# Antibody Fv variants against an Actinomycetes helix-turn-helix transcriptional regulator

Target regulator: MARATAPRKHSARPAPPRKRRYRERSGLTAALDVVGERWTLLLVRELLRAPRRYGELLEALPGIGTNLLVNRVRDLEAAGVLRRVLAPSPQSAVVYELTDRGRTLGPAVDALEAWGDASIDR

Starting Fv, numbered sequentially along each chain: VH: QVQLQESGAGLVKPSETLSLTCGVAGGLSSDYIWSWIRQPPGKGLEWIGEIWYSGRTNYNPSLKSRVTISVDTSKSQFSLKLSSVTAADTAVYYCARINRYKPPIVAFQYWGQGTLVTVSS VL: DIQMTQSPSILSASVGDRVTITCRASQSIFYELAWYQQKPGKAPTLVIYDAFILQSGVPSRFSGTESGTEFTLTISSLQPDDFATYYCQQDISAPWTFGQGTKLEIK

Co-folded model of the target and the binder:
Amino acid sequence: MARATAPRKHSARPAPPRKRRYRERSGLTAALDVVGERWTLLLVRELLRAPRRYGELLEALPGIGTNLLVNRVRDLEAAGVLRRVLAPSPQSAVVYELTDRGRTLGPAVDALEAWGDASIDR
Amino acid sequence: QVQLQESGAGLVKPSETLSLTCGVAGGLSSDYIWSWIRQPPGKGLEWIGEIWYSGRTNYNPSLKSRVTISVDTSKSQFSLKLSSVTAADTAVYYCARINRYKPPIVAFQYWGQGTLVTVSS
Amino acid sequence: DIQMTQSPSILSASVGDRVTITCRASQSIFYELAWYQQKPGKAPTLVIYDAFILQSGVPSRFSGTESGTEFTLTISSLQPDDFATYYCQQDISAPWTFGQGTKLEIK
Repeated sequence: MARATAPRKHSARPAPPRKRRYRERSGLTAALDVVGERWTLLLVRELLRAPRRYGELLEALPGIGTNLLVNRVRDLEAAGVLRRVLAPSPQSAVVYELTDRGRTLGPAVDALEAWGDASIDR
Repeated sequence: QVQLQESGAGLVKPSETLSLTCGVAGGLSSDYIWSWIRQPPGKGLEWIGEIWYSGRTNYNPSLKSRVTISVDTSKSQFSLKLSSVTAADTAVYYCARINRYKPPIVAFQYWGQGTLVTVSS
Repeated sequence: DIQMTQSPSILSASVGDRVTITCRASQSIFYELAWYQQKPGKAPTLVIYDAFILQSGVPSRFSGTESGTEFTLTISSLQPDDFATYYCQQDISAPWTFGQGTKLEIK
């Protein structure tokens, strides 16, 4: 839902026009609709490594604001990429983890990282 | 069809042990975590502790030294013992269930009807 | 432990009023907050989970909001069935803690 940053003319359900979608309809644009926002693939990469508590996600993504992290997590949950589970130790707490579908993003994240590493390399 | 039902003595003497059992119609499962929650008359809710299907427990630190929760998976039951009770332990005691995986996660979706336990000399 | 502070403790209102109950967490709990309704002599029942999501069977006049550590429950047009005590609960980590409650009474 809305916060101090108030989503633009964002509205949940009414027959609203779609404000921004790719005109191209392809597998790539479908993927970008899910993971194309800033921070999203970094969040996925953290969850590929391990299930994380909320505080651990904040620490792993320095500079992300709390409101933005909430939005990214909720969007990924709605897309079926991540889910919340209750973990037992050391106290019971909510952790965020990838679904089976979400884990299938692993090779794509790896490929993007490799491409980026080559761009940085000597 | 999840049903939770508390049972046990409604009157306990000071310094003795309060003992309750929660029967779980539909059985126990590793998908869920089972809690005891209490409410003194006219007051708010206090989580006492929980037990996992494996037998692992977590207790409210405020009560930890006096609380034991156990599970009997073969009887689809879990239990509460609270030792060294005083009048402050008079409350309605609820058993409740939370989900590990499916929303609503952690929210107590299912509660027993509650049983009043009075601590009186 | 995460402390949950509700306000007001008692709220008097008439049928048809819009009412708002506030719950503040002592630290960030993300959106991991539930609201319960309790009528005298009954167990609490879940109204809202994840700060915003109506539990199945709950009327659409109920809604929730989140702003930082402050959460609200709003009933847009109060009905006779809504007079009860309301509790918030953080559900991000144990110990699971509840607000002290808000009793919603008929004026």

All structures and binding outcomes here are computed predictions, and none has been measured.

## The VL CDR loops

The first design is VL Phe52Ile/Ala94Tyr. VL Phe52 rests on target Arg74, while VL Ala94 touches target Ser92 and hydrogen-bonds to it backbone to backbone. With both changes, the modelled complex seems far more loosely bound. No reliable pose emerges to show which is responsible, and the start remains the working design.

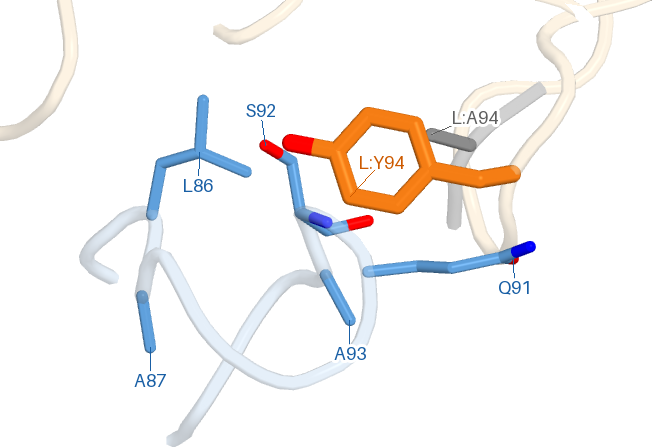
VL Ala94Tyr, overlaid on the earlier pose, with the old side chain gray, the new one orange, and target residues including Gln91, Ser92 and Ala93 blue. Only one of the repeated predictions is pictured each time, with dashes for its possible hydrogen bonds; a bond that most other predictions lack is treated as absent in the text.

VL Phe52Leu/Ala94Pro alters the same contacts with target Arg74 and Ser92. Against the working design, it is predicted to bind far more weakly. Its placement is uncertain. Proline lacks an amide hydrogen and could disturb the backbone pairing, but its effect is not isolated.

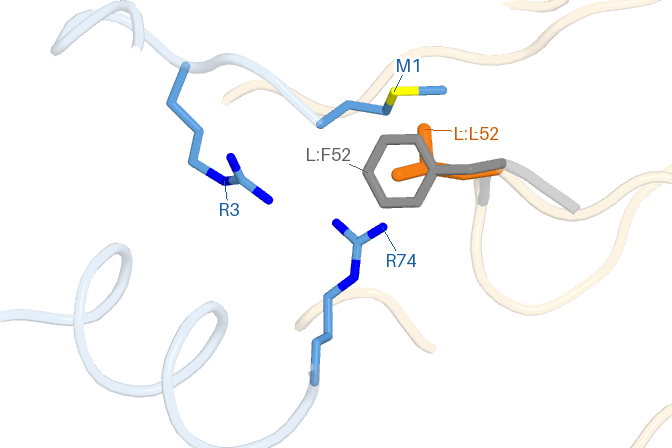
VL Phe52Leu, overlaid on the earlier pose, near target Arg74.

VL Trp96Met replaces a ring lying against target Leu86 and Ser92. With it applied, predicted binding is greatly reduced. The Fv finds no dependable pose, suggesting that a flexible chain cannot stand in for the broad indole.

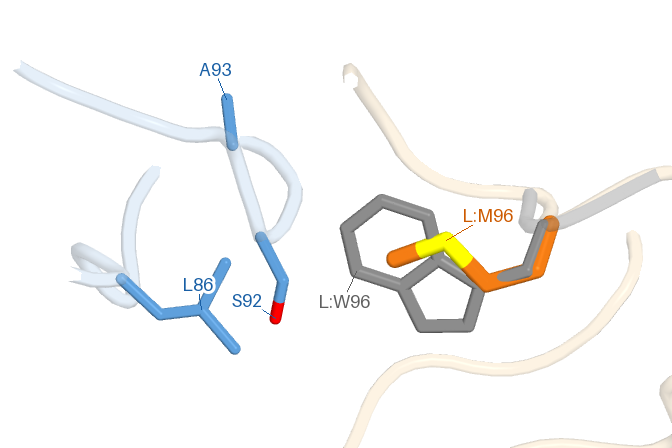
VL Trp96Met, overlaid on the earlier pose, near target Leu86, Ser92 and Ala93.

VL Phe52Arg changes only the ring on target Arg74. The modelled complex seems far more tightly bound, and this becomes the working design. VL Arg52 still lies against Arg74 despite their like charges. Target Arg74 gains a salt bridge to framework VL Glu66 and a hydrogen bond to the VL Asp50 backbone, while VL Tyr31 bonds to target Arg84. These surrounding gains may outweigh the repulsion.

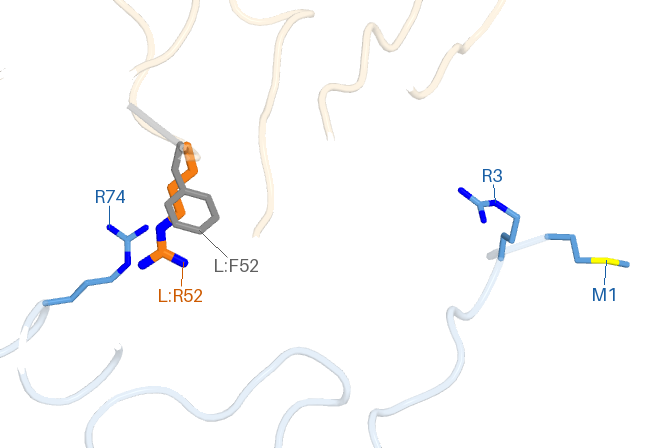
VL Phe52Arg with target Met1, Arg3 and Arg74.

VL Phe30Met replaces a ring nestled among target Tyr54, Leu58, Leu69, Val70 and Tyr96. The variant is predicted to bind tighter than the working design and is carried forward. Methionine trades target Leu58 for Val73, and VL Ile92 leaves target Tyr96. A flexible nonpolar chain may fit this largely helical patch better.

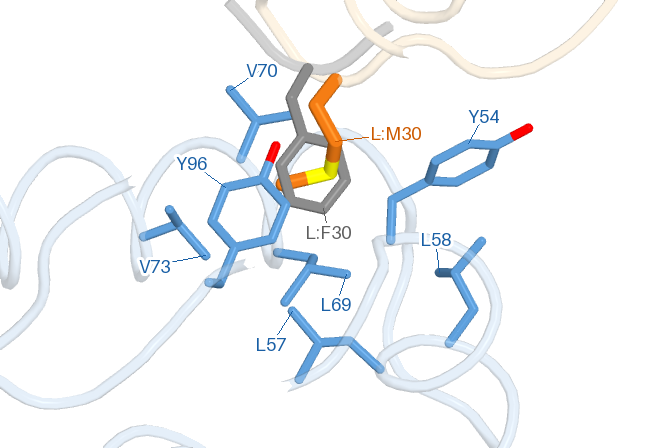
VL Phe30Met among target Tyr54, Leu69, Val70, Val73 and Tyr96.

## The VH loops and CDR-L2

The next design is VH Glu50Ser/Arg56Ser. VH Glu50 hydrogen-bonds to target Ser92; VH Arg56 lies along target Pro88 and Ser89 and bonds to the backbone of Pro88 and Pro90. Predicted binding is reduced, and the pair is dropped. VH Ser50 makes no lasting contact and VH Ser56 only grazes Pro88. Although VH Trp52 and Asn58 settle against Ser92, the serines appear too short to hold this loop.

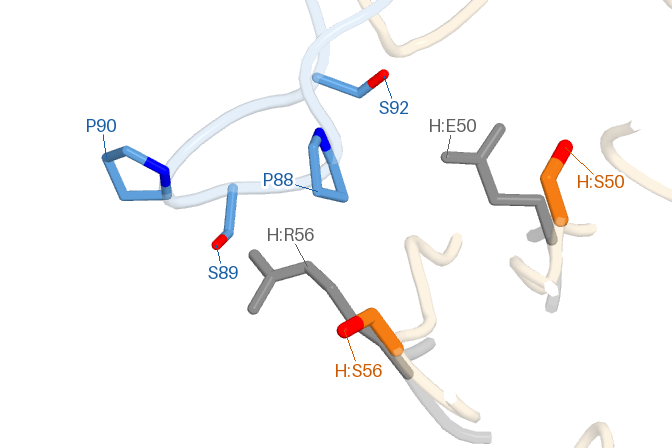
VH Glu50Ser/Arg56Ser beside target Pro88, Ser89, Pro90 and Ser92.

VH Ile105Tyr/VL Ala51Leu changes an isoleucine resting on target Arg84 and an alanine just reaching target Arg74. The modelled complex seems much more loosely bound, so neither is kept. Both contacts persist, but VH Arg100 loses its backbone pairing with target Leu86, and VH Arg56 its bond to target Pro90. Added bulk at either site may shift the Fv.

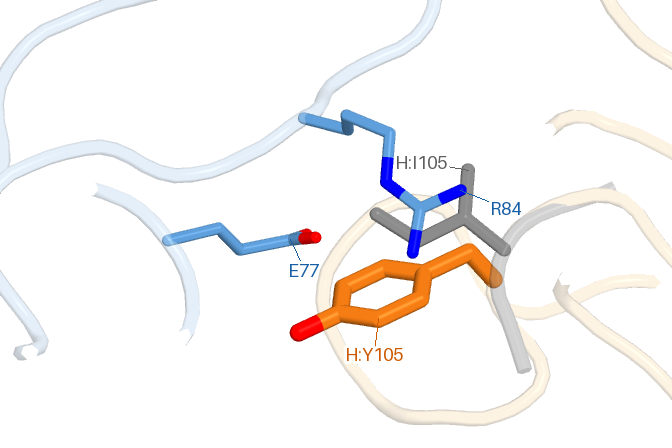
VH Ile105Tyr near target Glu77 and Arg84, with the old binder overlaid on the new pose.

VH Arg56Tyr/VL Ile53Leu alters the arginine on the target's Pro88 loop and an isoleucine with no stable contact. Variant and working design are predicted to bind about equally, and the working design stays. VH Tyr56 still touches Pro88 and bonds to its backbone. A new bond there from VH Asn58 may offset the loss of target Ser89 and Pro90.

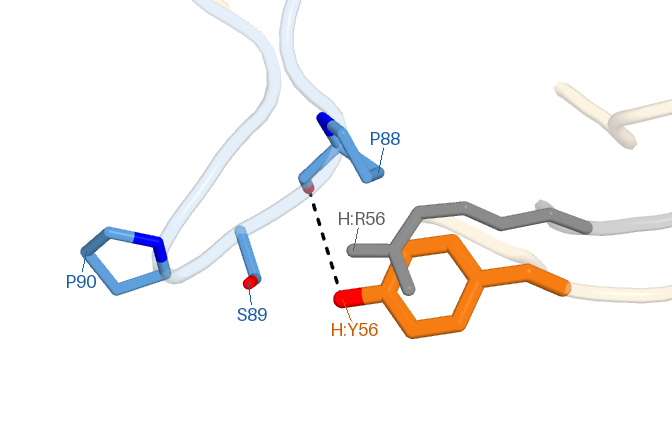
VH Arg56Tyr beside target Pro88, Ser89 and Pro90.

## Across the target's helix and strands

VL Tyr31Trp replaces a ring that touches target Val70, Val73, Arg74 and Arg84 and hydrogen-bonds to Glu77. Binding is expected to be roughly maintained, and the change is not adopted. Tryptophan covers the same residues without the Glu77 bond, its larger surface perhaps compensating.

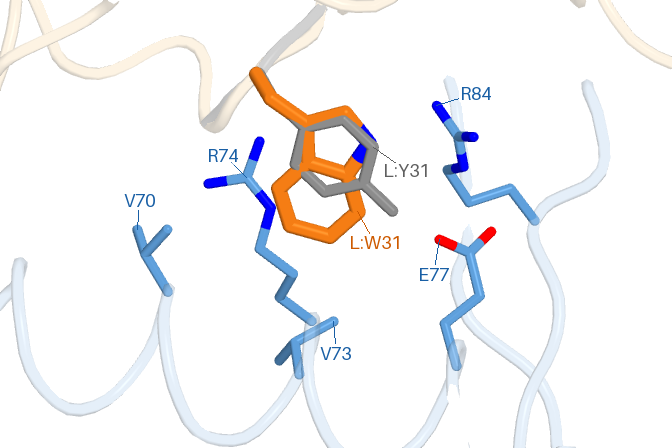
VL Tyr31Trp near target Val70, Arg74, Glu77 and Arg84, with the old binder overlaid on the new pose.

VL Asp91Trp changes a residue that only brushes target Val94. The modelled complex seems about as tightly bound, so aspartate stays. Tryptophan also scarcely reaches Val94, suggesting that its bulk adds little interface.

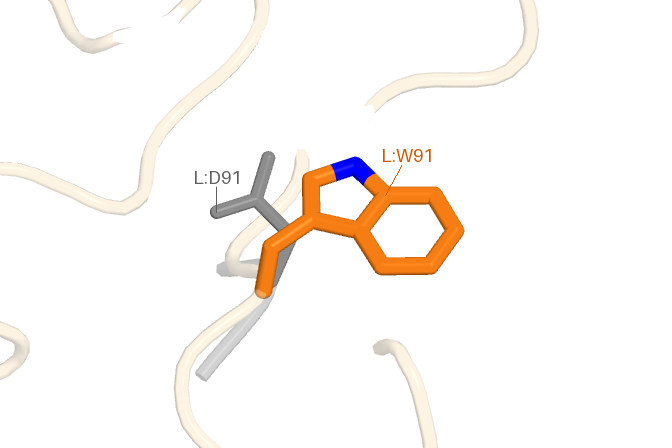
VL Asp91Trp, with no target residue close enough to draw.

VH Arg56Leu/VL Tyr31Arg changes the arginine on target Pro88 and the tyrosine bonded to target Glu77. The variant is predicted to bind more weakly than the working design and is set aside. VH Leu56 touches Pro88 without hydrogen bonding. VL Arg31 bonds to target Asn71, but gives up Val73, Glu77 and Arg84 and brings positive charge near Arg74. Either change could account for the decline.

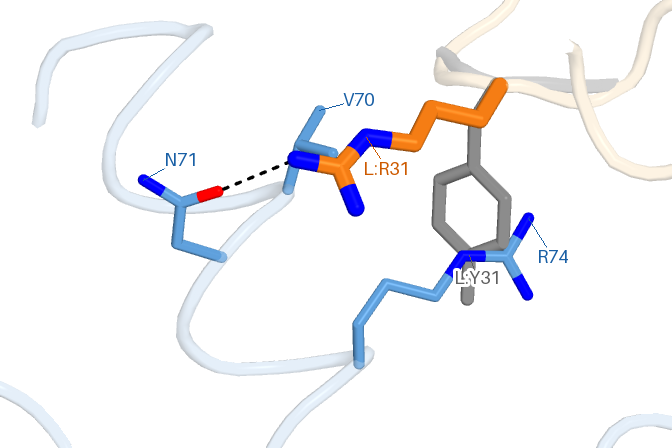
VL Tyr31Arg near target Val70, Asn71 and Arg74, with the old binder overlaid on the new pose.

In VL Leu54Val/Trp96Ser, the original leucine has no persistent contact, while the tryptophan covers target Leu86 and Ser92. Predicted binding falls sharply, and both changes are dropped. Neither new residue holds on to the target. Given the VL Trp96Met result, the missing indole is the likelier cause.

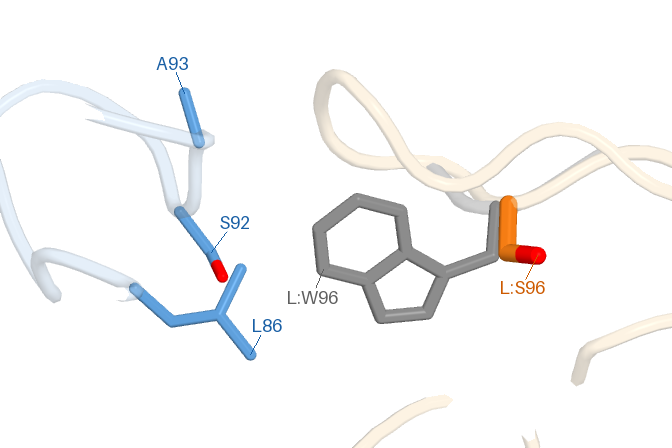
VL Trp96Ser with target Leu86, Ser92 and Ala93.

VL Asp50Ala changes a residue that salt-bridges target Arg84 and bonds through its backbone to target Arg74. The modelled complex seems more loosely bound, so aspartate remains. Alanine keeps the backbone bond but not the salt bridge, which points to the charge as the useful feature.

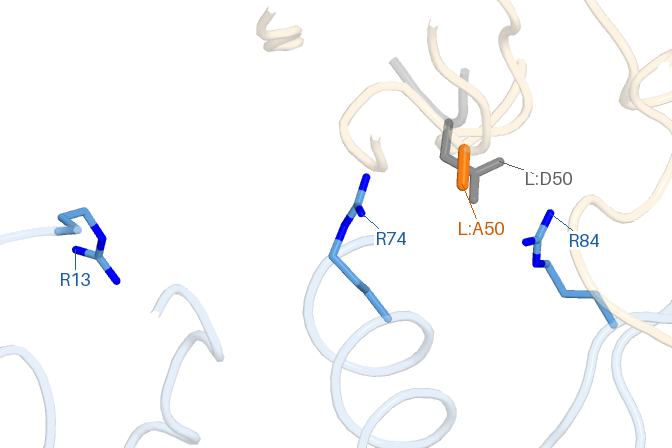
VL Asp50Ala with target Arg13, Arg74 and Arg84.

VL Ile53Asn/Asp91Tyr replaces an isoleucine without lasting contact and the aspartate skimming target Val94. The variant is predicted to bind tighter and becomes the working design. VL Asn53 stays unengaged and VL Tyr91 only grazes target Arg84 and Val94. These contacts do not explain the gain, and neither change can be credited alone.

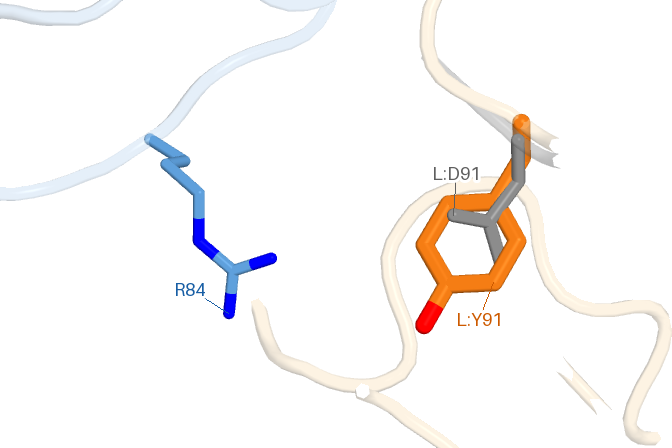
VL Asp91Tyr near target Arg84, with the old binder overlaid on the new pose.

VL Asp50Tyr/Ile92Val changes the aspartate paired with target Arg84 and an isoleucine that touches target Tyr54 and shares a backbone bond with Val94. Binding is expected to be greatly reduced, and the pair is discarded. VL Tyr50 leans on Arg84 without a salt bridge, and VL Val92 keeps its backbone bond but misses Tyr54. VH Arg100 also loses its bonds to target Leu86, so the disruption appears to spread along the strand.

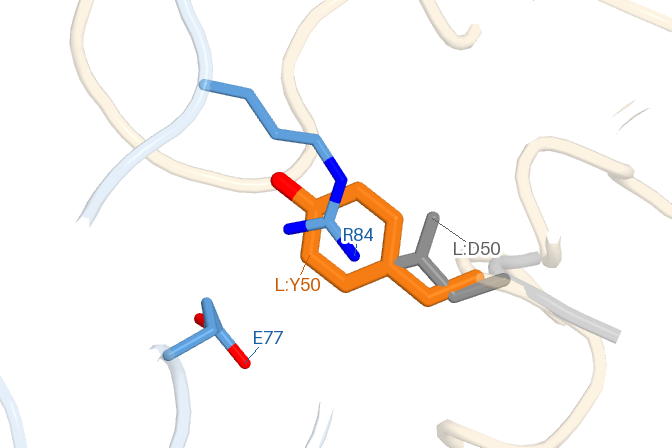
VL Asp50Tyr beside target Glu77 and Arg84.

Next is VH Trp52Phe/VL Tyr31Ile. VH Trp52 spans target Leu86, Ala87 and Pro88; VL Tyr31 now touches target Val73, Arg74 and Arg84 and hydrogen-bonds to Glu77 and Arg84. The modelled complex seems far more loosely bound, and the working design stands. VH Phe52 reaches only Pro88, while VL Ile31 touches Val70, Arg74 and Arg84 without hydrogen bonds. Lost surface and lost polar contacts may both contribute.

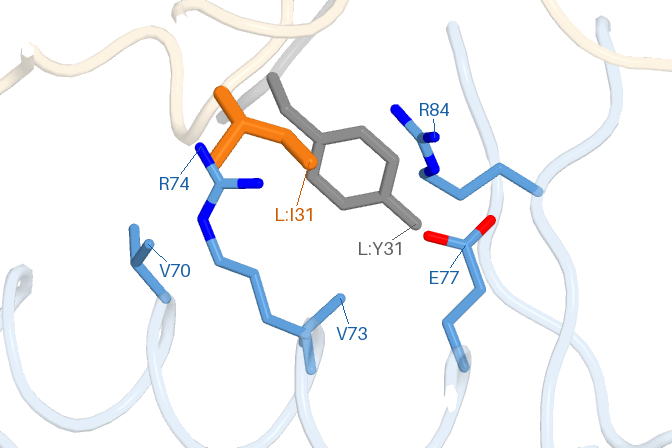
VL Tyr31Ile among target Val70, Val73, Arg74, Glu77 and Arg84.

VL Tyr31Trp returns on the current working design, where the tyrosine bonds to both target Glu77 and Arg84. The variant is predicted to bind more weakly and is not kept. Tryptophan covers target Val70, Val73, Arg74 and Arg84 but makes neither bond. In the earlier, neutral comparison tyrosine bonded only to Glu77, so there may now be more to lose.

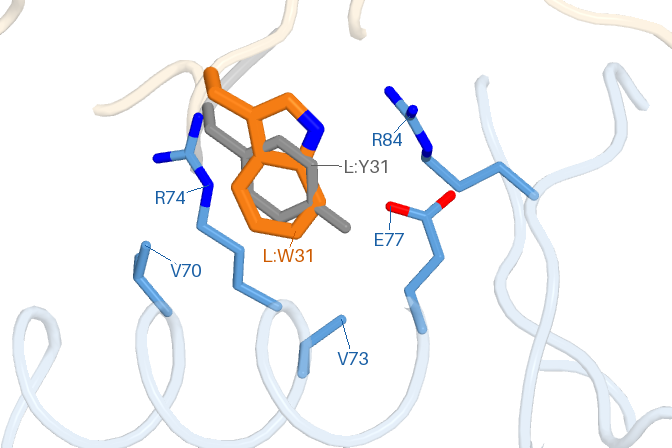
VL Tyr31Trp among target Val70, Val73, Arg74, Glu77 and Arg84.

## The whole interface

The best design carries VL Phe30Met/Phe52Arg/Ile53Asn/Asp91Tyr. Its interface is confidently modelled, and it is predicted to bind far more tightly than the start.

Final sequence: VH: QVQLQESGAGLVKPSETLSLTCGVAGGLSSDYIWSWIRQPPGKGLEWIGEIWYSGRTNYNPSLKSRVTISVDTSKSQFSLKLSSVTAADTAVYYCARINRYKPPIVAFQYWGQGTLVTVSS VL: DIQMTQSPSILSASVGDRVTITCRASQSIMYELAWYQQKPGKAPTLVIYDARNLQSGVPSRFSGTESGTEFTLTISSLQPDDFATYYCQQYISAPWTFGQGTKLEIK

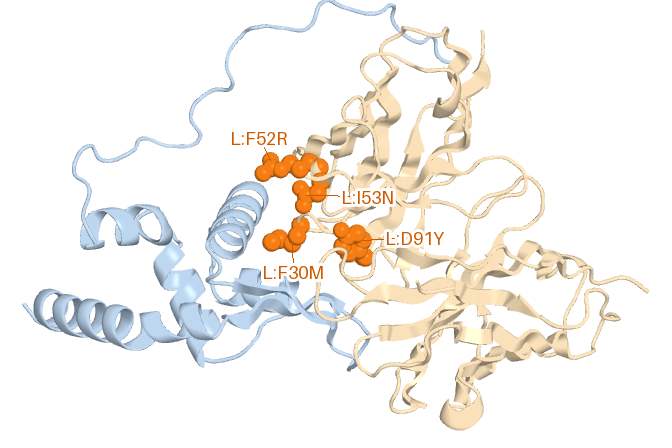
The final complex, with the target pale blue, the binder pale orange and side chains that differ from the start as orange spheres.

Along the target's helical face, the predictions favor flexible, nonpolar methionine at VL 30 and a ring that also hydrogen-bonds, tyrosine, at VL 31. They favor acidic partners for the target's arginines: VL Glu32 and Asp50 for Arg84, and VL Glu66 for Arg74, though only Asp50 is tested. Charge alone is an incomplete guide, since arginine is preferred over phenylalanine at VL 52, right beside target Arg74.

From target Leu86 to Val94, the predictions favor tryptophan at VL 96 and, less certainly, at VH 52, with side chains at VH 50 and 56 long enough to hydrogen-bond to the loop. VH Arg100, VL Ile92 and VL Ala94 supply backbone pairing. The predictions argue against shrinking VL Trp96, neutralizing VL Asp50 or removing the hydroxyl of VL Tyr31. On the weaker evidence of paired changes, they also disfavor tyrosine or proline at VL 94 and extra bulk at VH 105 and VL 51.